User: The target is a MarR family transcriptional regulator from Oceanispirochaeta: MTEDDVFRRVVAFISNIHSIESDLAQLIQDQELTPLQQNILRILYFSGPKNLSSLSQCMNMNLPNSSREVKRLSEADLILKGSSPFDKRVTQLTLTDSGKRKVEEGLKLMKESLFSSSGEWTPHRIERVLTSLTILENELFPSHH

The starting minibinder is: PNFLLLFLRELTGILLAQAKDEEIKEKLREIYKMADDAIGSGGSKEEIIEIIERLRDVVREMM

How does it sit on the target?

Reply: Its first helix lays Phe3, Phe7, Glu10, Leu11 and Ile14 against a largely hydrophobic surface that includes target Leu114, Phe115 and Trp121. Helix 2 meets target Arg42 and Phe46, while helix 3 runs along the target from Pro123 to Glu137. All structures and binding effects here are computed, not measured.

Each round starts from the reference, the best design so far. Residues are the binder's unless marked as the target's.

User: Leu55 in helix 3 rests on target Leu130. Is binding preserved, improved or reduced following Leu55 to Ile?

Reply: Reduced, in the prediction, and no reliable binding pose emerges. Isoleucine is just as greasy, but branching near the backbone may fit this spot less well.

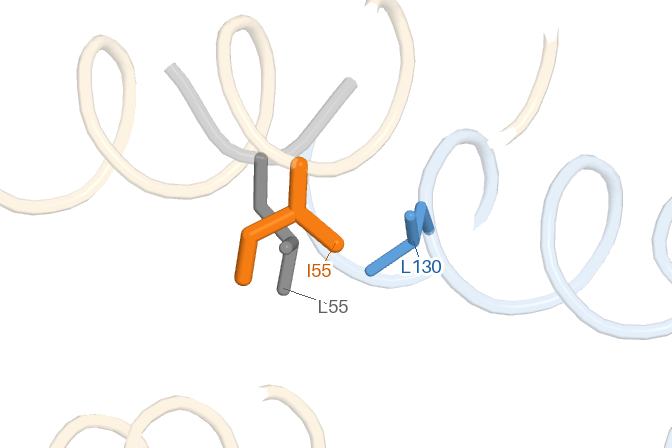
Leu55 to Ile beside target Leu130, with the old side chain gray, the new one orange and target residues blue. Dashes in these pictures mark polar contacts in a single prediction; a bond that most other predictions lack is treated as absent in the text.

User: Ile14 in helix 1 touches target Phe115 and Trp121, and the terminal Met63 touches target Pro123, His124 and Glu127. Does Ile14 to Phe with Met63 to Gln give better affinity than the reference?

Reply: No, poorer predicted affinity, with an uncertain pose. The ring may crowd its neighbors, or glutamine may weaken the packing; the effects can't be separated.

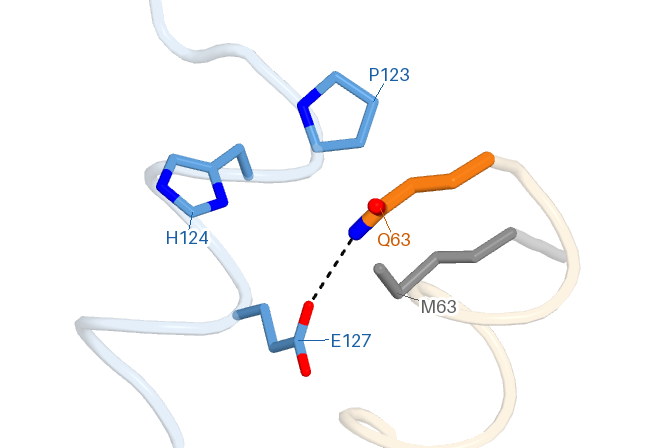
Met63 to Gln near target Pro123, His124 and Glu127.

User: Tyr32 in helix 2 hydrogen-bonds to target Arg42 and leans on target Phe46; Ile49 in helix 3 meets target Glu137. Up, down or flat: binding after Tyr32 to Asp and Ile49 to Leu?

Reply: Down, as modelled. Leu49 keeps its partner, but Asp32 makes no lasting contact. Phe3 also loses target Ile17 and Leu114, while Glu10 gains target Lys111. Losing the tyrosine is a plausible but unisolated cause.

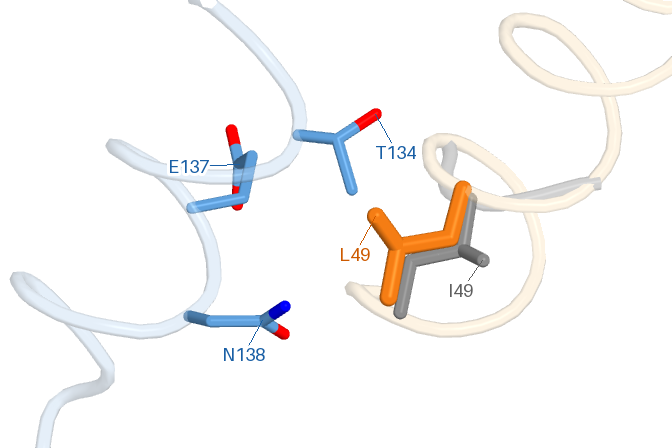
Ile49 to Leu near target Thr134, Glu137 and Asn138.

User: Phe3 nestles among target Ile17, Ile20, Glu21 and Leu114. Describe the change in predicted affinity from Phe3 to Lys.

Reply: Predicted affinity falls sharply, and the binder can't be placed reliably. A charged chain probably cannot replace a ring in this mostly oily pocket.

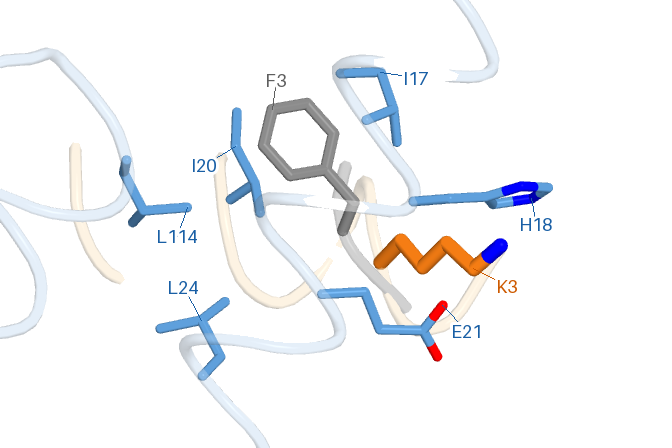
Phe3 to Lys among target Ile17, Ile20, Glu21 and Leu114.

User: Arg9 in helix 1 sits near the like-charged target Arg42, and Asp36 in helix 2 hydrogen-bonds to target Asn39. Does Arg9 to Lys with Asp36 to Asn impair binding?

Reply: No, predicted binding is about the same, and the reference stays. Lys9 lies against target Phe46, which Asn36 only grazes. Glu10 gains target Lys111 and Phe3 loses target Ile17, so gains and losses may cancel.

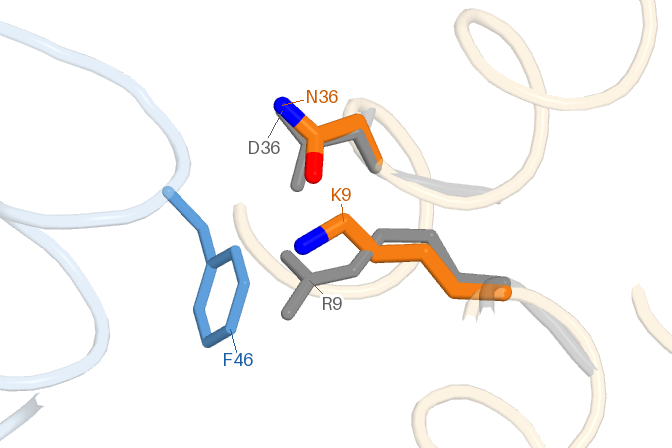
Arg9 to Lys and Asp36 to Asn beside target Phe46.

User: Assume Ile14 to Tyr is introduced alone, where isoleucine meets target Phe115 and Trp121. Is binding predicted to drop?

Reply: Yes, it's predicted to drop, leaving the pose unclear. Both variants with a ring here fare worse, suggesting limited room.

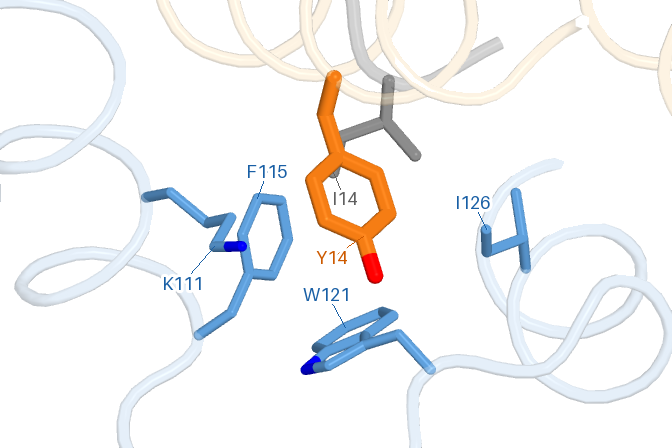
Ile14 to Tyr near target Lys111, Phe115, Trp121 and Ile126.

User: Leu4 in helix 1 touches target Leu133, and Lys33 in helix 2 touches target Cys58. Is binding preserved, improved or reduced following Leu4 to Val and Lys33 to Pro?

Reply: Predicted binding is reduced, with no dependable pose. Valine has less reach and proline tends to break helices, so either could contribute.

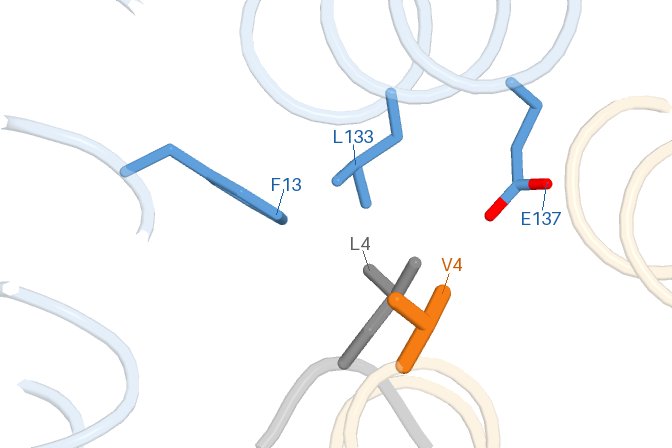
Leu4 to Val near target Phe13, Leu133 and Glu137.

User: Lys33 contacts target Cys58, whereas Ile48 in helix 3 has no regular target partner. Does Lys33 to Met with Ile48 to Tyr give better affinity than the reference?

Reply: No, about equal predicted affinity, so neither is kept. Neither new side chain holds on to the target, suggesting that the cysteine contact is dispensable.

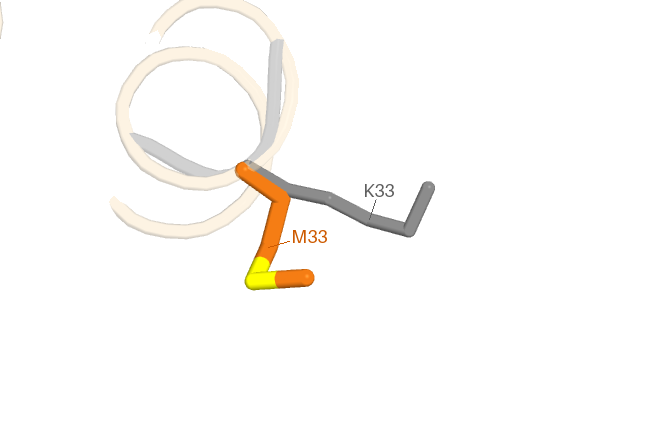
Lys33 to Met, with no target residue close enough to draw.

User: Phe7 presses against target Phe115, Val129 and Leu133. Up, down or flat: binding after Phe7 to Asn?

Reply: Far down in the prediction, with no settled pose. A small polar amide probably leaves this hydrophobic space unfilled.

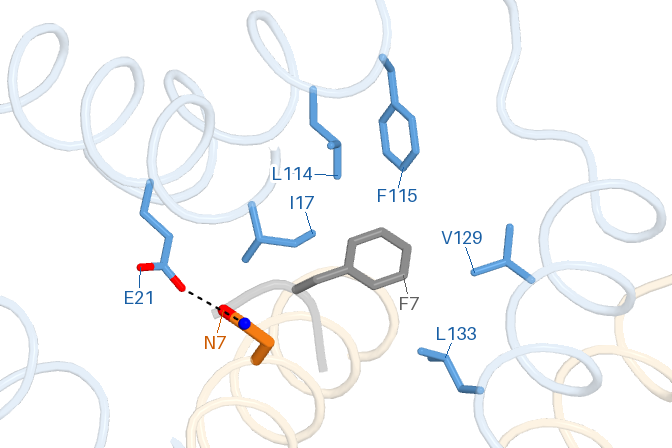
Phe7 to Asn among target Leu114, Phe115, Val129 and Leu133.

User: In helix 1, Leu6 brushes target Leu24 and Leu114, while Glu10 lies against target Met110, Leu114 and Phe115. Describe the change from Leu6 to Met with Glu10 to Ile.

Reply: Predicted affinity falls steeply, and the placement is uncertain. Branched isoleucine may fit poorly where glutamate extends, though the methionine could share the blame.

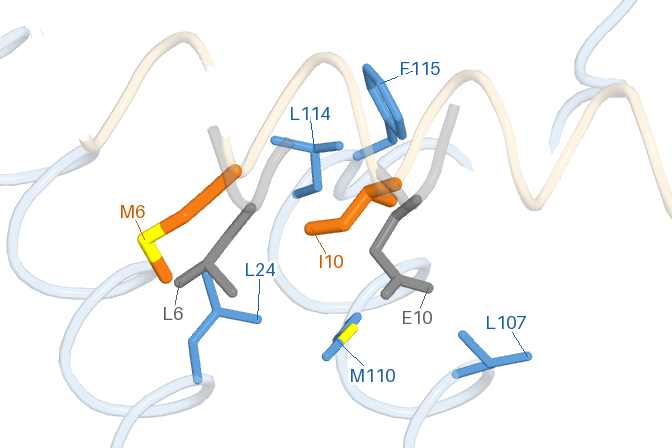
Glu10 to Ile and Leu6 to Met near target Leu24, Met110, Leu114 and Phe115.

User: Arg9 neighbors target Arg42, and Leu55 meets target Leu130. Does Arg9 to His with Leu55 to Tyr impair binding?

Reply: Yes, predicted binding is severely impaired, without a trustworthy pose. Together with the isoleucine result, this hints that position 55 prefers leucine's shape, but His9 may also matter.

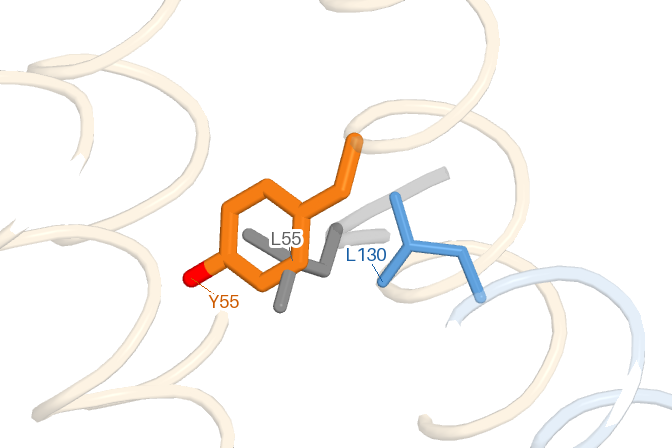
Leu55 to Tyr beside target Leu130.

User: Glu10 contacts target Met110, Leu114 and Phe115, and Asp36 bonds to target Asn39. Assume Glu10 to Leu and Asp36 to Glu are introduced. Is binding predicted to drop?

Reply: Yes, it's predicted to drop a long way, with the pose unresolved. Removing glutamate's charge at position 10 may be costly, although it again comes with another substitution.

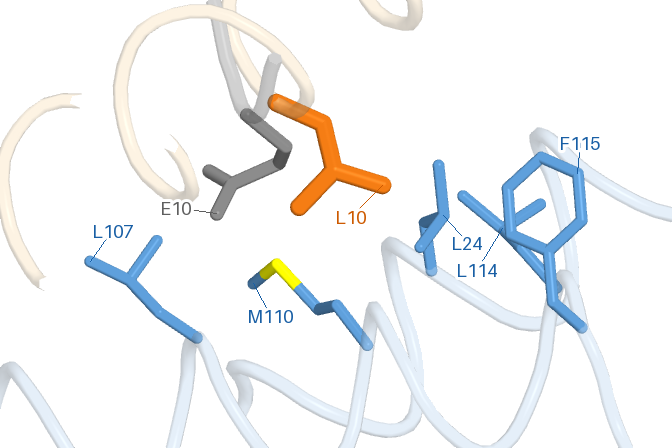
Glu10 to Leu near target Leu107, Met110, Leu114 and Phe115.

User: At that same target patch, is binding preserved, improved or reduced following Glu10 to Phe alone?

Reply: Reduced, as computed, and again no pose is convincing. Every variant with a hydrophobic replacement here does worse. Perhaps glutamate packs with its stem while its charged tip stays in water near target Lys111.

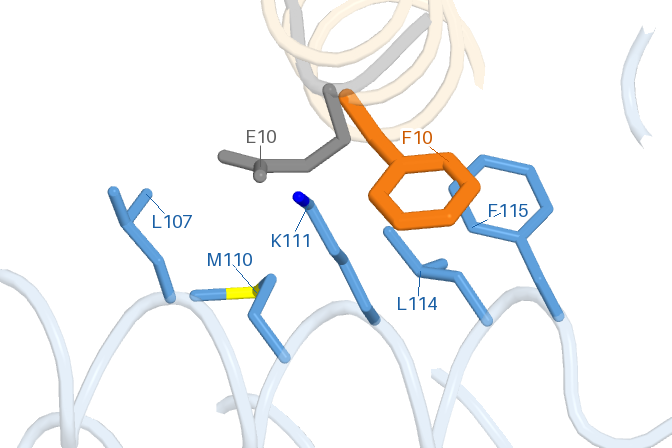
Glu10 to Phe near target Met110, Lys111, Leu114 and Phe115.

User: Lys45 in helix 3 only skims target Glu137, Pro142 and Ser143. Does Lys45 to Arg give better affinity than the reference?

Reply: Yes, better predicted affinity, making this the new reference. Arg45 packs against target Glu137, forms a salt bridge with it and hydrogen-bonds to the backbone of target Phe141. Arginine's longer reach and broad charged head probably allow both. Elsewhere, Pro1 gains target Ala25 and Ile28, and Ile52 gains target Leu133.

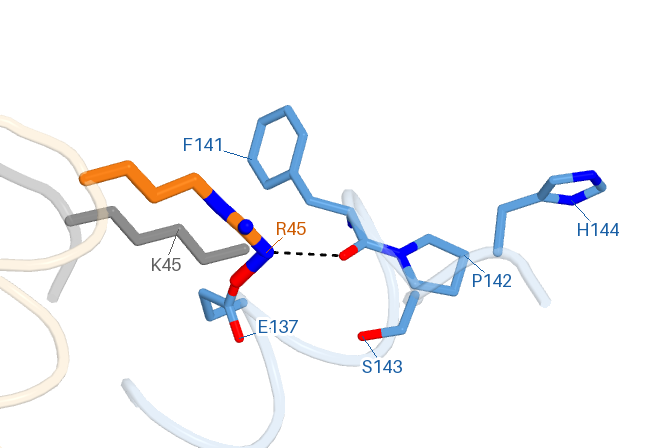
Lys45 to Arg near target Glu137, Phe141, Pro142 and Ser143.

User: Lys33 touches target Cys58, and Arg60 in helix 3 forms a salt bridge with target Glu127. Up, down or flat: binding after Lys33 to His and Arg60 to Lys?

Reply: Up, as modelled, and both join Arg45 in the reference. His33 rests on target Ile43 and hydrogen-bonds to target Ser47, while Lys60 hardly reaches target Glu127. Leu6 gains target Met110, Asp36 packs against target Asn39, and Arg56 hydrogen-bonds to target Thr131. These gains may outweigh the lost bridge, but neither substitution can be credited alone.

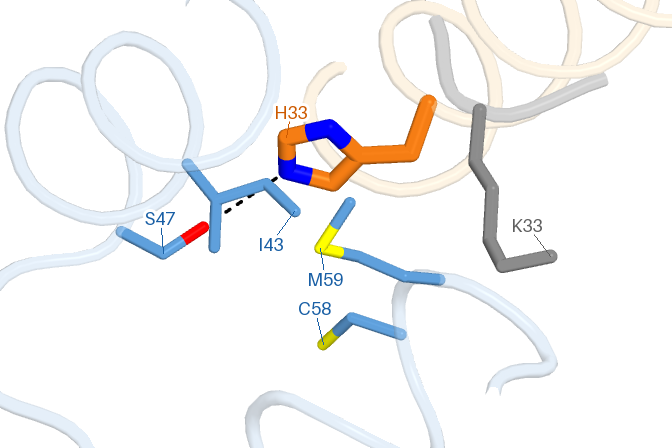
Lys33 to His near target Ile43, Ser47, Cys58 and Met59.

User: Leu6 now rests on target Leu24 and Met110. Describe the change in predicted affinity from Leu6 to Tyr.

Reply: Predicted affinity rises, and Tyr6 is carried forward. It keeps those partners and adds target Ile28 and Leu114, while Arg9 stops packing against target Arg42. The ring likely covers hydrophobic surface that leucine leaves open.

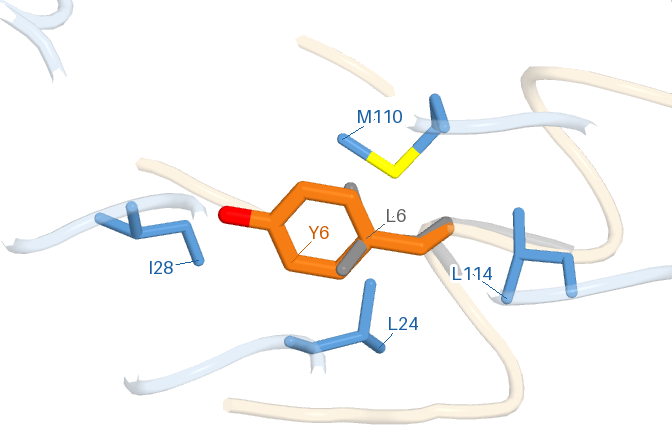
Leu6 to Tyr among target Leu24, Ile28, Met110 and Leu114.

User: Ile52 in helix 3 touches target Leu130 and Leu133. Does Ile52 to Met impair binding?

Reply: No, predicted binding is left about intact, and the reference keeps isoleucine. Met52 retains only target Leu133, which Leu4 loses. The contacts don't explain why this costs so little.

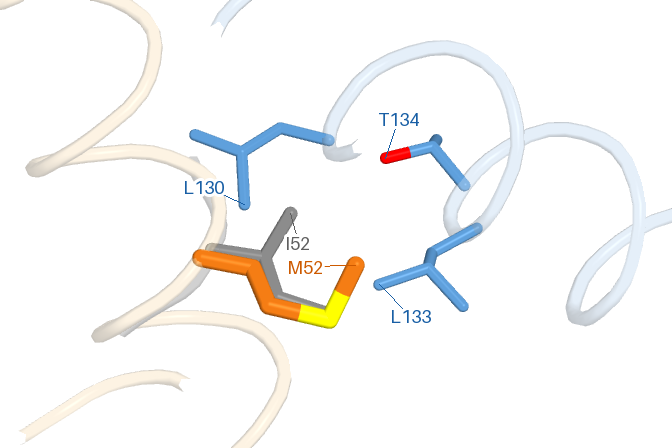
Ile52 to Met near target Leu130, Leu133 and Thr134.

User: Which design is best overall?

Reply: The one combining Leu6 to Tyr, Lys33 to His, Lys45 to Arg and Arg60 to Lys. It is predicted to bind far better than the start, with a confidently modelled interface, although His33's earlier contacts no longer show there. Its sequence is: PNFLLYFLRELTGILLAQAKDEEIKEKLREIYHMADDAIGSGGSREEIIEIIERLRDVVKEMM

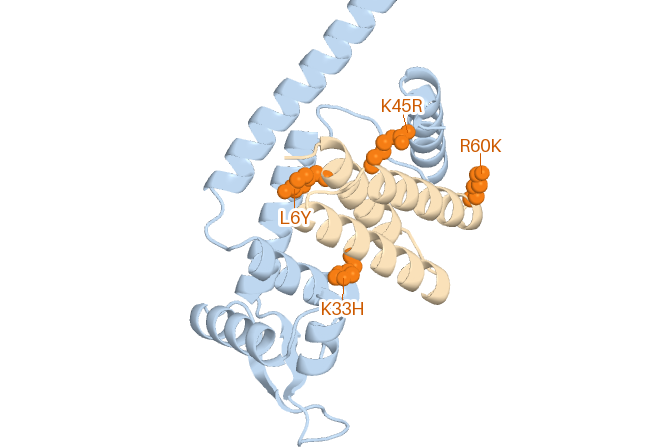
The final complex, with the target pale blue, the binder pale orange and side chains that differ from the start as orange spheres.

User: What does this target want from a binder?

Reply: The predictions favor aromatic rings at positions 3, 6 and 7, covering the hydrophobic surface around target Ile20, Leu24, Leu114 and Phe115. Beside them, they favor glutamate at 10 and the compact isoleucine at 14. On helix 3, they favor arginine at 45 for target Glu137 and leucine at 55 for target Leu130, while 52 accepts isoleucine or methionine. Support for Leu4, Tyr32, His33 and Lys60 is weaker, coming only from paired substitutions.

They argue against lysine at 3, asparagine at 7, hydrophobic replacements at 10, rings at 14 and probably proline within helix 2. Oily target neighbors alone don't justify a larger or greasier side chain: a ring improves predicted binding at 6 but reduces it at 10 and 14.